An arginine sits in a surface loop of the target, between a glycine and a proline, offering both a positive charge and a long stem to pack against. The target is a phosphoribulokinase/uridine kinase domain-containing protein from Bacteroidota, and the binder is a nanobody. All structures and binding outcomes here come from computer prediction, not laboratory measurement.

Target sequence: MEQHVKILALIGGSGSGKSTILNGLRKHFGERAAVLSLDNYYRPKSELPVDEHGETNFDLPQVINDVDLVRDIDTLRAGRPIALDTYTYNRDVMQSEKIIIAPAEWLVVEGLFAMAYPAMEERIDLLGYIDAPAEVRLQRRIERDGMERGYTEDEVRYQWRNHVRPADIAHIEPWKDKANVVVDNTDHWQAGLEALIAKMEDE

Starting nanobody: QVQLVESGGGLVQAGGSLRLSCAASGSISRIYSMGWYRQAPGKQRELVAAIDIDGDTLYADSVKGRFTLSRDNAKNTVYLQMNSLKPEDTAVYYCNVFSGKNYWGQGTQVTVSS

Predicted structure:
Amino acid sequence: MEQHVKILALIGGSGSGKSTILNGLRKHFGERAAVLSLDNYYRPKSELPVDEHGETNFDLPQVINDVDLVRDIDTLRAGRPIALDTYTYNRDVMQSEKIIIAPAEWLVVEGLFAMAYPAMEERIDLLGYIDAPAEVRLQRRIERDGMERGYTEDEVRYQWRNHVRPADIAHIEPWKDKANVVVDNTDHWQAGLEALIAKMEDE
Amino acid sequence: QVQLVESGGGLVQAGGSLRLSCAASGSISRIYSMGWYRQAPGKQRELVAAIDIDGDTLYADSVKGRFTLSRDNAKNTVYLQMNSLKPEDTAVYYCNVFSGKNYWGQGTQVTVSS
């Protein structure tokens, strides 16, 4: 099979700053890169697991429809466009829009759990890991979720302890040592972005 | 090296029709998909219609039912039939071809007057 689309998996724990790096990639590559976010593959909330305290756990690999994700990746890799529902949300309203994603020289697959599926590991050409210390990531979540989503600090710390950190340890952090590029996004992300871009241009 | 030649744009009254064409030529390896993007002033470029190597088509919701994309493989040409045109369809329309890389036409203006 002819393969003209190279695949970057871009992962990192919650609060690591993947969006900053992703925006930098978009600026550099423009139309040479298509982006596929795992956020568009969440299963309906009614199908999601609930923890022992009755709280929905969004931080497990099973919350993602990986069959649809892999199918769409394979379609794009074959040079064919896909139709995809995207969601923009605010606290009161979820809005959706159907878009068409065209194939490009690169496909960036981004999300916490992009490497949690064996089928994904078989398909990637490059793995980028966005890193920041856990305490830094927690502070970022407290600030963002408090201002943007109305969560109290206690609610964010509950989610962190019970959902986010277990998922980090089990499904995300093990990939750091296997990554082709680790981007330190603590304070000076630009050098890491430049290294990732350079690696992509060398492929 | 792929060259794209677009034609068929122009000025039309609302409710009217136009047919855009885009011919691909040059050192053409396999063409996996072709499509049409549009960009209105002050807006981001959006993909409105795409067709793959097997002839399967996809359309953005904003044009579905009004636009029809077809492909002539012998001529490496794609056609966009635009019916029931509305003022909001006014934009520069760009042909795009994916053949390992994306190639772009120069754009053709479509203006729909009310």
């Amino acid at each position: 099979m002819e393969q003209h689309v190279k695949i970057l998996a871009l992962i990192g724990g919650s609060g690591s700053g993947k969006s900053t790096i992703l925006n930098g990639l978009r600026k550099h590559f423009g139309e040479r890169a298509a982006v596929l976010s795992l956020d568009n593959y969440y299963r309906p909330k009614s199908e999601l697991p609930v923890d022992e305290h009755g709280e929905t756990n969004f931080d497990l690999p099973q919350v993602i429809n990986d069959v649809d994700l892999v199918r769409d990746i394979d379609t794009l890799r074959a040079g064919r466009p896909i139709a995809l529902d995207t969601y923009t949300y605010n606290r009161d309203v979820m809005q959706s829009e159907k878009i068409i994603i065209a194939p490009a020289e690169w496909l960036v697959v981004e999300g916490l759990f992009a490497m949690a599926y064996p089928a994904m590991e078989e398909r990637i050409d490059l793995l980028g890991y966005i890193d920041a210390p856990a305490e830094v990531r927690l502070q970022r979540r407290i600030e963002r979720d408090g201002m943007e989503r109305g969560y109290t600090e206690d609610e964010v710390r509950y989610q962190w302890r019970n959902h986010v950190r277990p998922a980090d340890i089990a499904h995300i952090e093990p990939w750091k040592d296997k990554a082709n590029v680790v981007v330190d996004n603590t304070d000076h992300w630009q050098a890491g972005l430049e290294a990732l871009i350079a690696k992509m241009e060398d492929e | 090296q792929v060259q794209l030649v677009e034609s068929g744009g122009g000025l039309v009254q609302a409710g009217g029709s136009l047919r855009l064409s885009c011919a691909a030529s040059g050192s053409i390896s396999r063409i996996y998909s072709m499509g049409w993007y549009r960009q209105a002033p002050g807006k981001q470029r959006e993909l409105v219609a795409a067709i793959d190597i097997d002839g399967d088509t996809l359309y953005a919701d904003s044009v579905k039912g009004r636009f029809t994309l077809s492909r002539d493989n012998a001529k490496n040409t794609v056609y966009l039939q635009m019916n029931s045109l509305k003022p909001e369809d006014t934009a520069v329309y760009y042909c795009n071809v994916f053949s390992g890389k994306n190639y772009w036409g120069q754009g053709t203006q479509v203006t729909v007057s009310s």

Residues are numbered sequentially along each chain, not by an antibody scheme. Every edit is to the binder, and each mutant is compared with the reference, the best design so far, which at first is the starting nanobody.

## Tyr32→Phe

Does Tyr32→Phe, in CDR1, leave predicted binding better or worse? Worse. Tyrosine packs against the target's His4 and Gly79 and hydrogen-bonds to His4. Phenylalanine keeps the packing but has no hydroxyl, and the bond disappears. With nothing gained in exchange, that loss probably explains the decline.

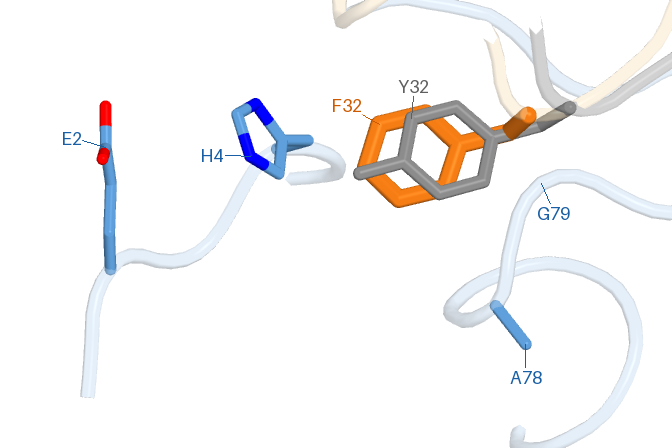
Tyr32→Phe near the target's His4 and Gly79, with the old side chain gray, the new one orange and target residues blue. In every panel, a dashed line is a polar contact in that particular model; the text goes by what most predictions agree on, which may be fewer bonds.

## Leu58→Met

With Leu58→Met, in CDR2, is the binder expected to become less sticky? Yes, far less. Leucine rests on a hydrophobic patch formed by the target's Pro81, Ile82, Ala83 and Ile100. With methionine, no reliable complex emerges. It is also nonpolar, but its longer, more flexible chain may fit this patch poorly.

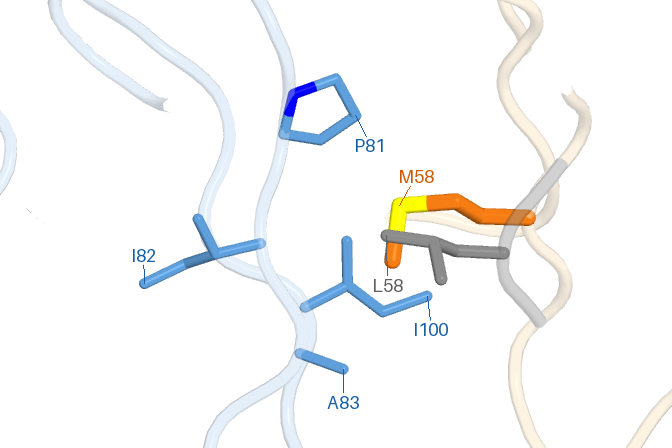
Leu58→Met beside the target's Pro81, Ile82, Ala83 and Ile100.

## Leu58→Val

What would you expect Leu58→Val to do to binding? It is predicted to strengthen it, and this mutant becomes the reference. Valine still reaches the target's Pro81, Ile82 and Ile100, though not Ala83 in this model. No added contact explains the gain, but a compact, branched side chain may let the surfaces settle together more easily.

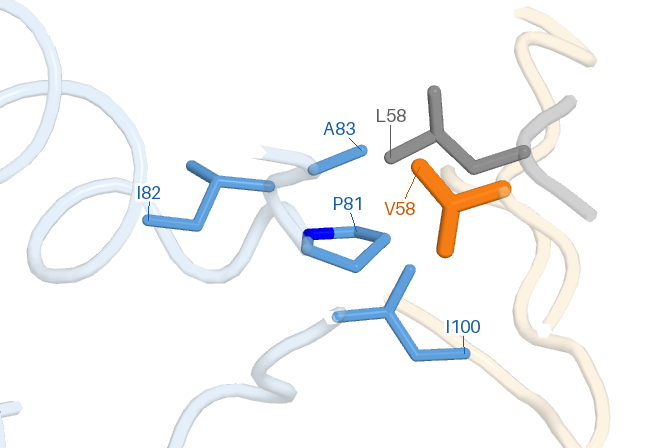
Leu58→Val beside the target's Pro81, Ile82, Ala83 and Ile100.

## Asp54→Tyr

Does Asp54→Tyr, in CDR2, favor or disfavor binding? The prediction favors it, so Tyr54 joins Val58 in the reference. Aspartate forms a salt bridge with the target's Arg80, the loop arginine. Tyrosine packs against that residue instead, while the binder's Asp56 picks up a salt bridge to it. The binder thus seems to gain an aromatic contact without giving up charge pairing.

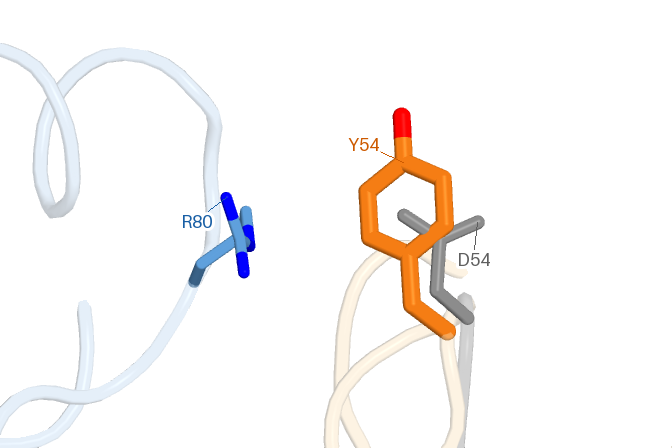
Asp54→Tyr next to the target's Arg80.

## Asp52→His

Does Asp52→His, also in CDR2, make this a weaker binder? Yes, much weaker by prediction. Asp52 both packs against the target's Arg80 and forms a salt bridge with it. Histidine is bulkier and lacks the negative charge, and the model finds no convincing way to dock the mutant. Either difference could be responsible.

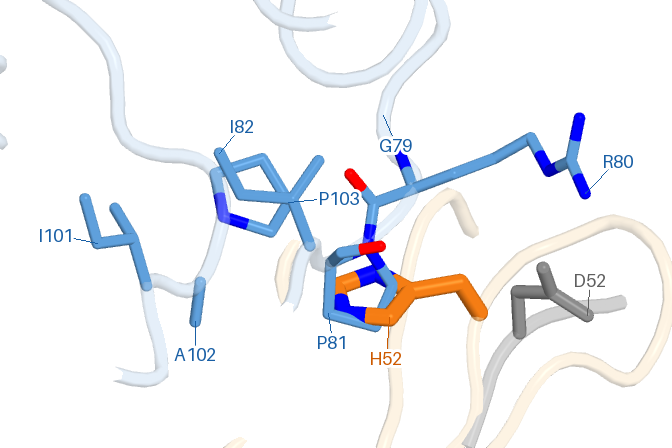
Asp52→His overlaid on the reference pose, near the target's Gly79, Arg80 and Pro81.

## Lys101→Arg

Does the Lys101→Arg mutant, altered in CDR3, hold on as well as before? Yes, about as well in the model, so the reference keeps lysine. Both side chains pack against the target's Glu105. Each is long and positively charged, which presumably makes them interchangeable beside this acidic residue.

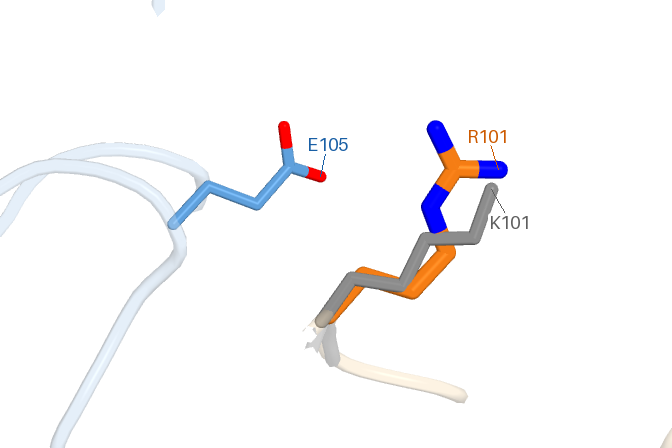
Lys101→Arg next to the target's Glu105.

## Asp56→Gly

Is predicted binding better or worse after Asp56→Gly in CDR2? Far worse. Glycine removes the carboxylate that now pairs with the target's Arg80, and the binder's placement becomes uncertain. The salt bridge probably matters, although glycine may also loosen the loop carrying the binder's Asp52 and Tyr54.

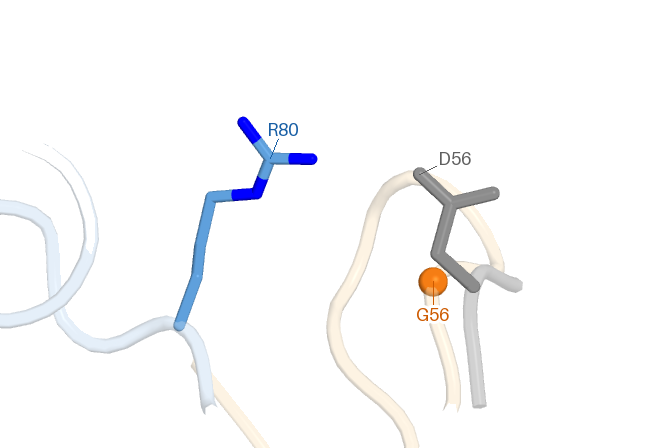
Asp56→Gly overlaid on the reference pose, with the target's Arg80.

## Tyr59→Val

Does Tyr59→Val, in CDR2, make the binder less sticky? No, it is computed to be about equally sticky, and the reference stands. Tyrosine only grazes the target's Ile100, and valine does the same. The ring apparently contributes little to the interface.

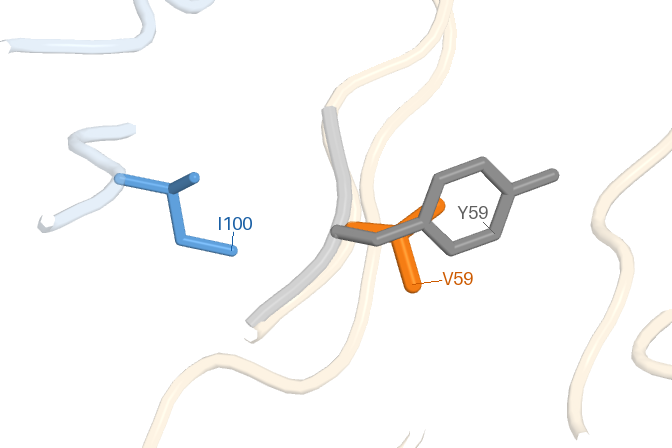
Tyr59→Val near the target's Ile100.

## Tyr59→Arg

What might Tyr59→Arg do to binding strength, if anything? Next to nothing, the model suggests, so tyrosine stays. Arginine also just brushes the target's Ile100. That aromatic, small nonpolar and charged side chains fare alike suggests a position at the margin of the site.

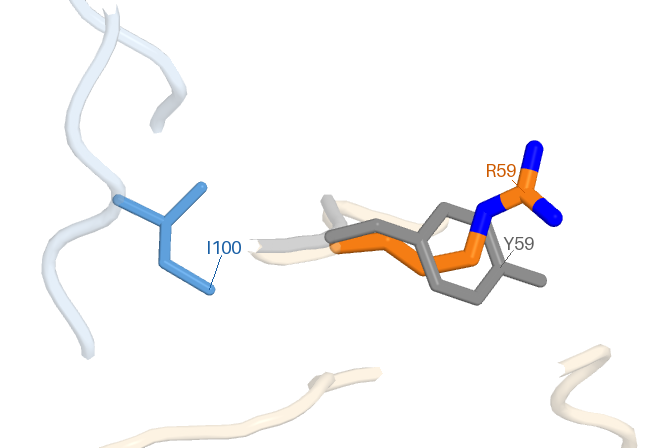
Tyr59→Arg near the target's Ile100.

## Tyr32→Gln

Does Tyr32→Gln help binding or hinder it? It is predicted to hinder it greatly. In the current reference, Tyr32 hydrogen-bonds to the target's Glu2 and His4 and packs on His4 and Gly79. Glutamine can form hydrogen bonds too, yet it yields no dependable pose. Polarity alone seems insufficient, and nonpolar packing may count for more.

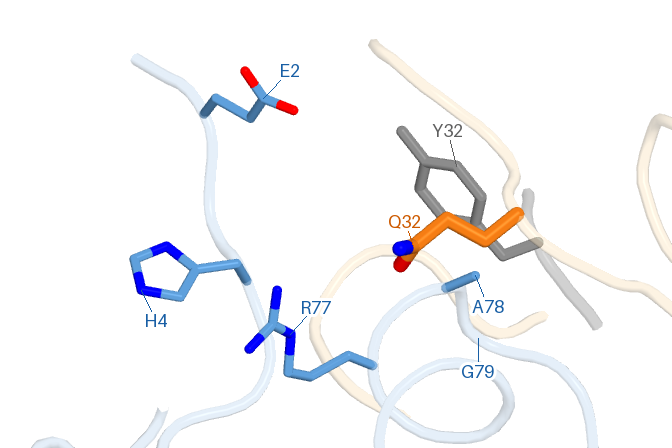
Tyr32→Gln near the target's Glu2, His4 and Gly79.

## Tyr54→Asn

Does Tyr54→Asn weaken the binder's hold? Yes, sharply, according to the prediction. Tyrosine lies against the target's Arg80, whereas asparagine makes no lasting contact, and the binder shifts. Its Tyr32 loses the hydrogen bond to the target's His4 and the packing on Gly79, and its Arg45 loses a salt bridge to the target's Glu31. Asparagine has neither tyrosine's ring nor the original aspartate's charge, so it probably offers Arg80 too little.

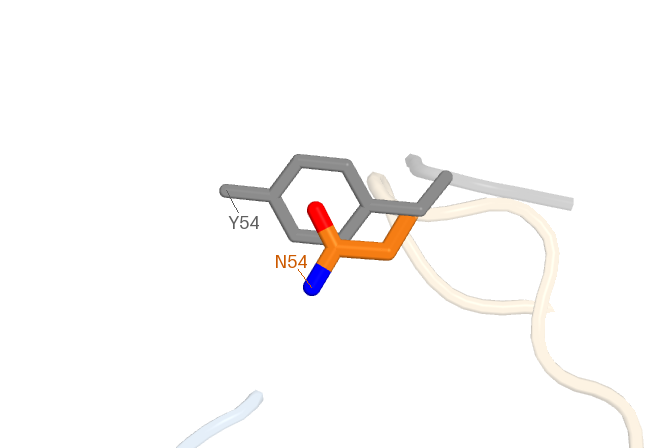
Tyr54→Asn with the old binder overlaid on the mutant's pose and no target residue in drawing range.

## Val58→Trp

Does the Val58→Trp mutant grip the target as well as before? No, its modelled grip is far poorer. In the current reference, valine touches the target's Pro81, Ile82, Ala83 and Ile100, while tryptophan keeps only Pro81 and Ile100. The binder's Leu47 also parts from the target's Ile101 and Ala102, and its Tyr32 loses the bond to His4. The large ring likely props the surfaces apart, consistent with valine outperforming leucine and methionine.

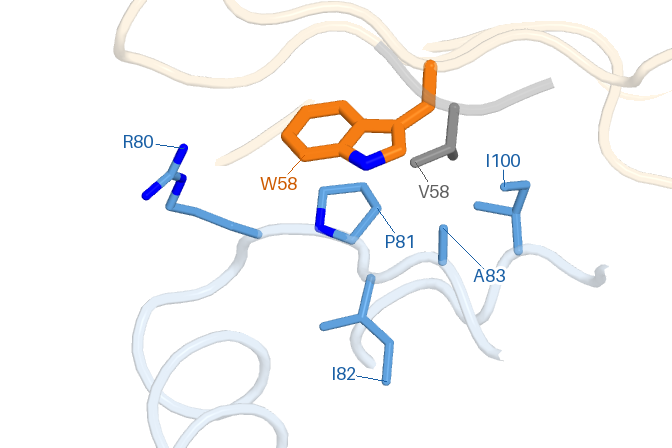
Val58→Trp beside the target's Pro81, Ile82, Ala83 and Ile100.

## Ala50→Pro

Does Ala50→Pro, at the start of CDR2, leave the design better or worse off? Far worse in predicted binding. Alanine packs on the target's Pro81, and proline keeps that contact and adds Ile100. However, the binder's Ser33 and Asn102 lose their hydrogen bonds to the target backbone at Gly79 and Pro103, respectively, and its Val58 leaves Ile82. Proline's rigid ring may distort the binder's backbone, costing more than the new contact returns.

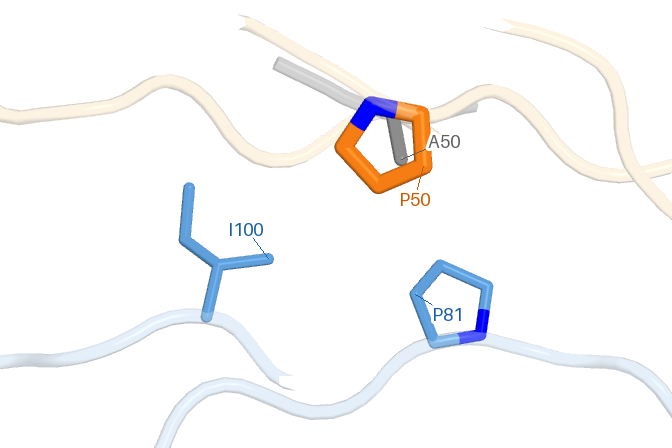
Ala50→Pro beside the target's Pro81 and Ile100.

## Phe98→Met

Is the binder less sticky with Phe98→Met in CDR3? Yes, it is expected to be much less so. Phenylalanine nestles among the target's His4, Val5, Gly79, Pro103 and Ala104, linking separate stretches of the chain. With methionine, the model cannot settle on a complex. A flexible chain probably fails to fill this space as a broad, rigid ring does.

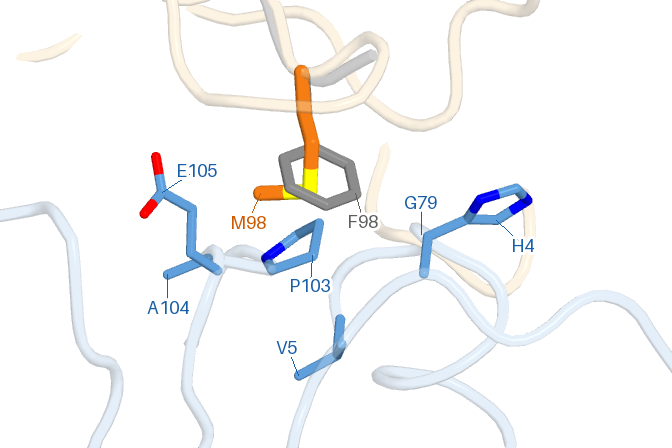
Phe98→Met overlaid on the reference pose, among the target's His4, Val5, Gly79, Pro103 and Ala104.

## Tyr32→Met/Ser33→Thr

What would you expect from Tyr32→Met/Ser33→Thr in CDR1? Binding is predicted to strengthen, and both edits enter the reference. Methionine keeps the packing on the target's Gly79 but gives up tyrosine's contacts with Glu2 and His4. Threonine preserves serine's hydrogen bond to the Gly79 backbone and, with its extra methyl group, also packs on Pro81 and Pro103.

The new packing may offset the lost bonds, but neither edit is tested alone, so the credit cannot be divided. Tyrosine's hydrogen bonds are evidently dispensable in this combination.

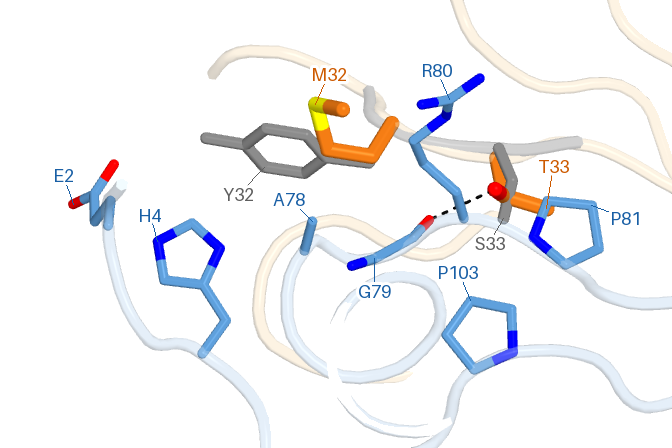
Tyr32→Met/Ser33→Thr near the target's His4, Gly79, Pro81 and Pro103.

## Thr33→Ile/Lys101→Arg

Does Thr33→Ile/Lys101→Arg favor binding or disfavor it? The prediction strongly disfavors it. In the reference, Thr33 bonds to the target's Gly79 backbone and packs on Pro81 and Pro103, while Lys101 lies against Glu105. The mutant has no trustworthy pose. Isoleucine is the likelier cause, since it replaces a hydroxyl with nonpolar bulk and Lys101→Arg alone makes little difference in an earlier reference. Still, Thr33→Ile is not tested by itself.

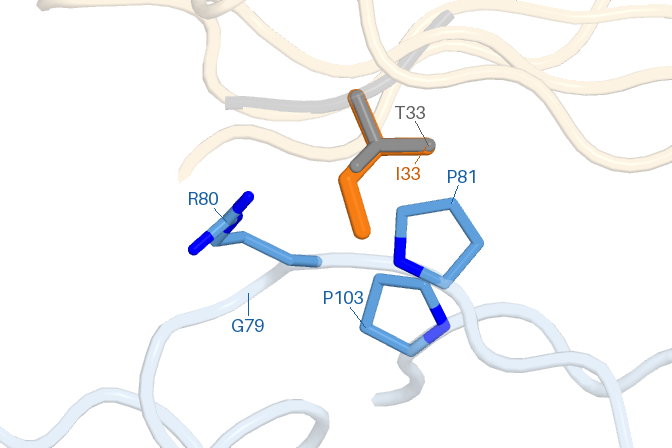
Thr33→Ile overlaid on the reference pose, near the target's Gly79, Arg80, Pro81 and Pro103.

## What the target wants

The best design carries Tyr32→Met/Ser33→Thr/Asp54→Tyr/Leu58→Val. Its predicted binding is far better than that of the starting nanobody, and its interface is modelled with confidence.

Final nanobody: QVQLVESGGGLVQAGGSLRLSCAASGSISRIMTMGWYRQAPGKQRELVAAIDIYGDTVYADSVKGRFTLSRDNAKNTVYLQMNSLKPEDTAVYYCNVFSGKNYWGQGTQVTVSS

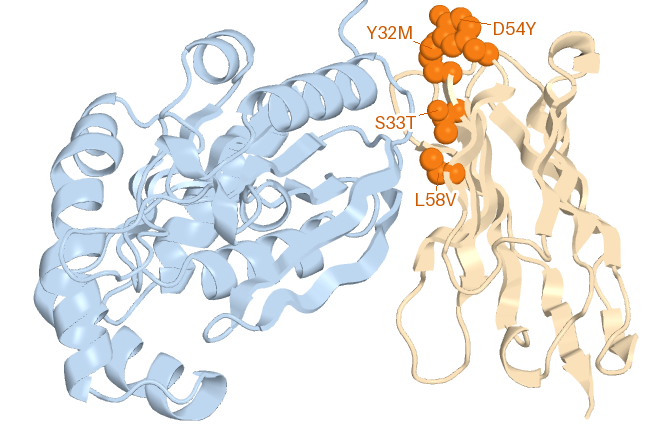
The whole final complex, with the target pale blue, the binder pale orange and side chains that differ from the start as orange spheres.

The predictions favor surrounding the target's Arg80 with aspartates at binder positions 52 and 56 and an aromatic ring at 54. On the hydrophobic patch from Pro81 to Ala83 and Ile100, they favor small nonpolar side chains, valine at 58 and alanine at 50. Around the target's Gly79 and Pro103, they favor phenylalanine at 98, a small hydroxyl-bearing residue at 33 and a side chain that packs well at 32, either tyrosine or methionine paired with Thr33.

Binder position 59 tolerates varied chemistry, and 101 accepts lysine or arginine. The binder's Leu47, Asp61, Asn102 and Trp104 add contacts but go untested. The predictions argue against removing the acids at 52 or 56, placing long or bulky residues at 58, or using proline at 50, glutamine at 32, asparagine at 54, methionine at 98 and, probably, isoleucine at 33.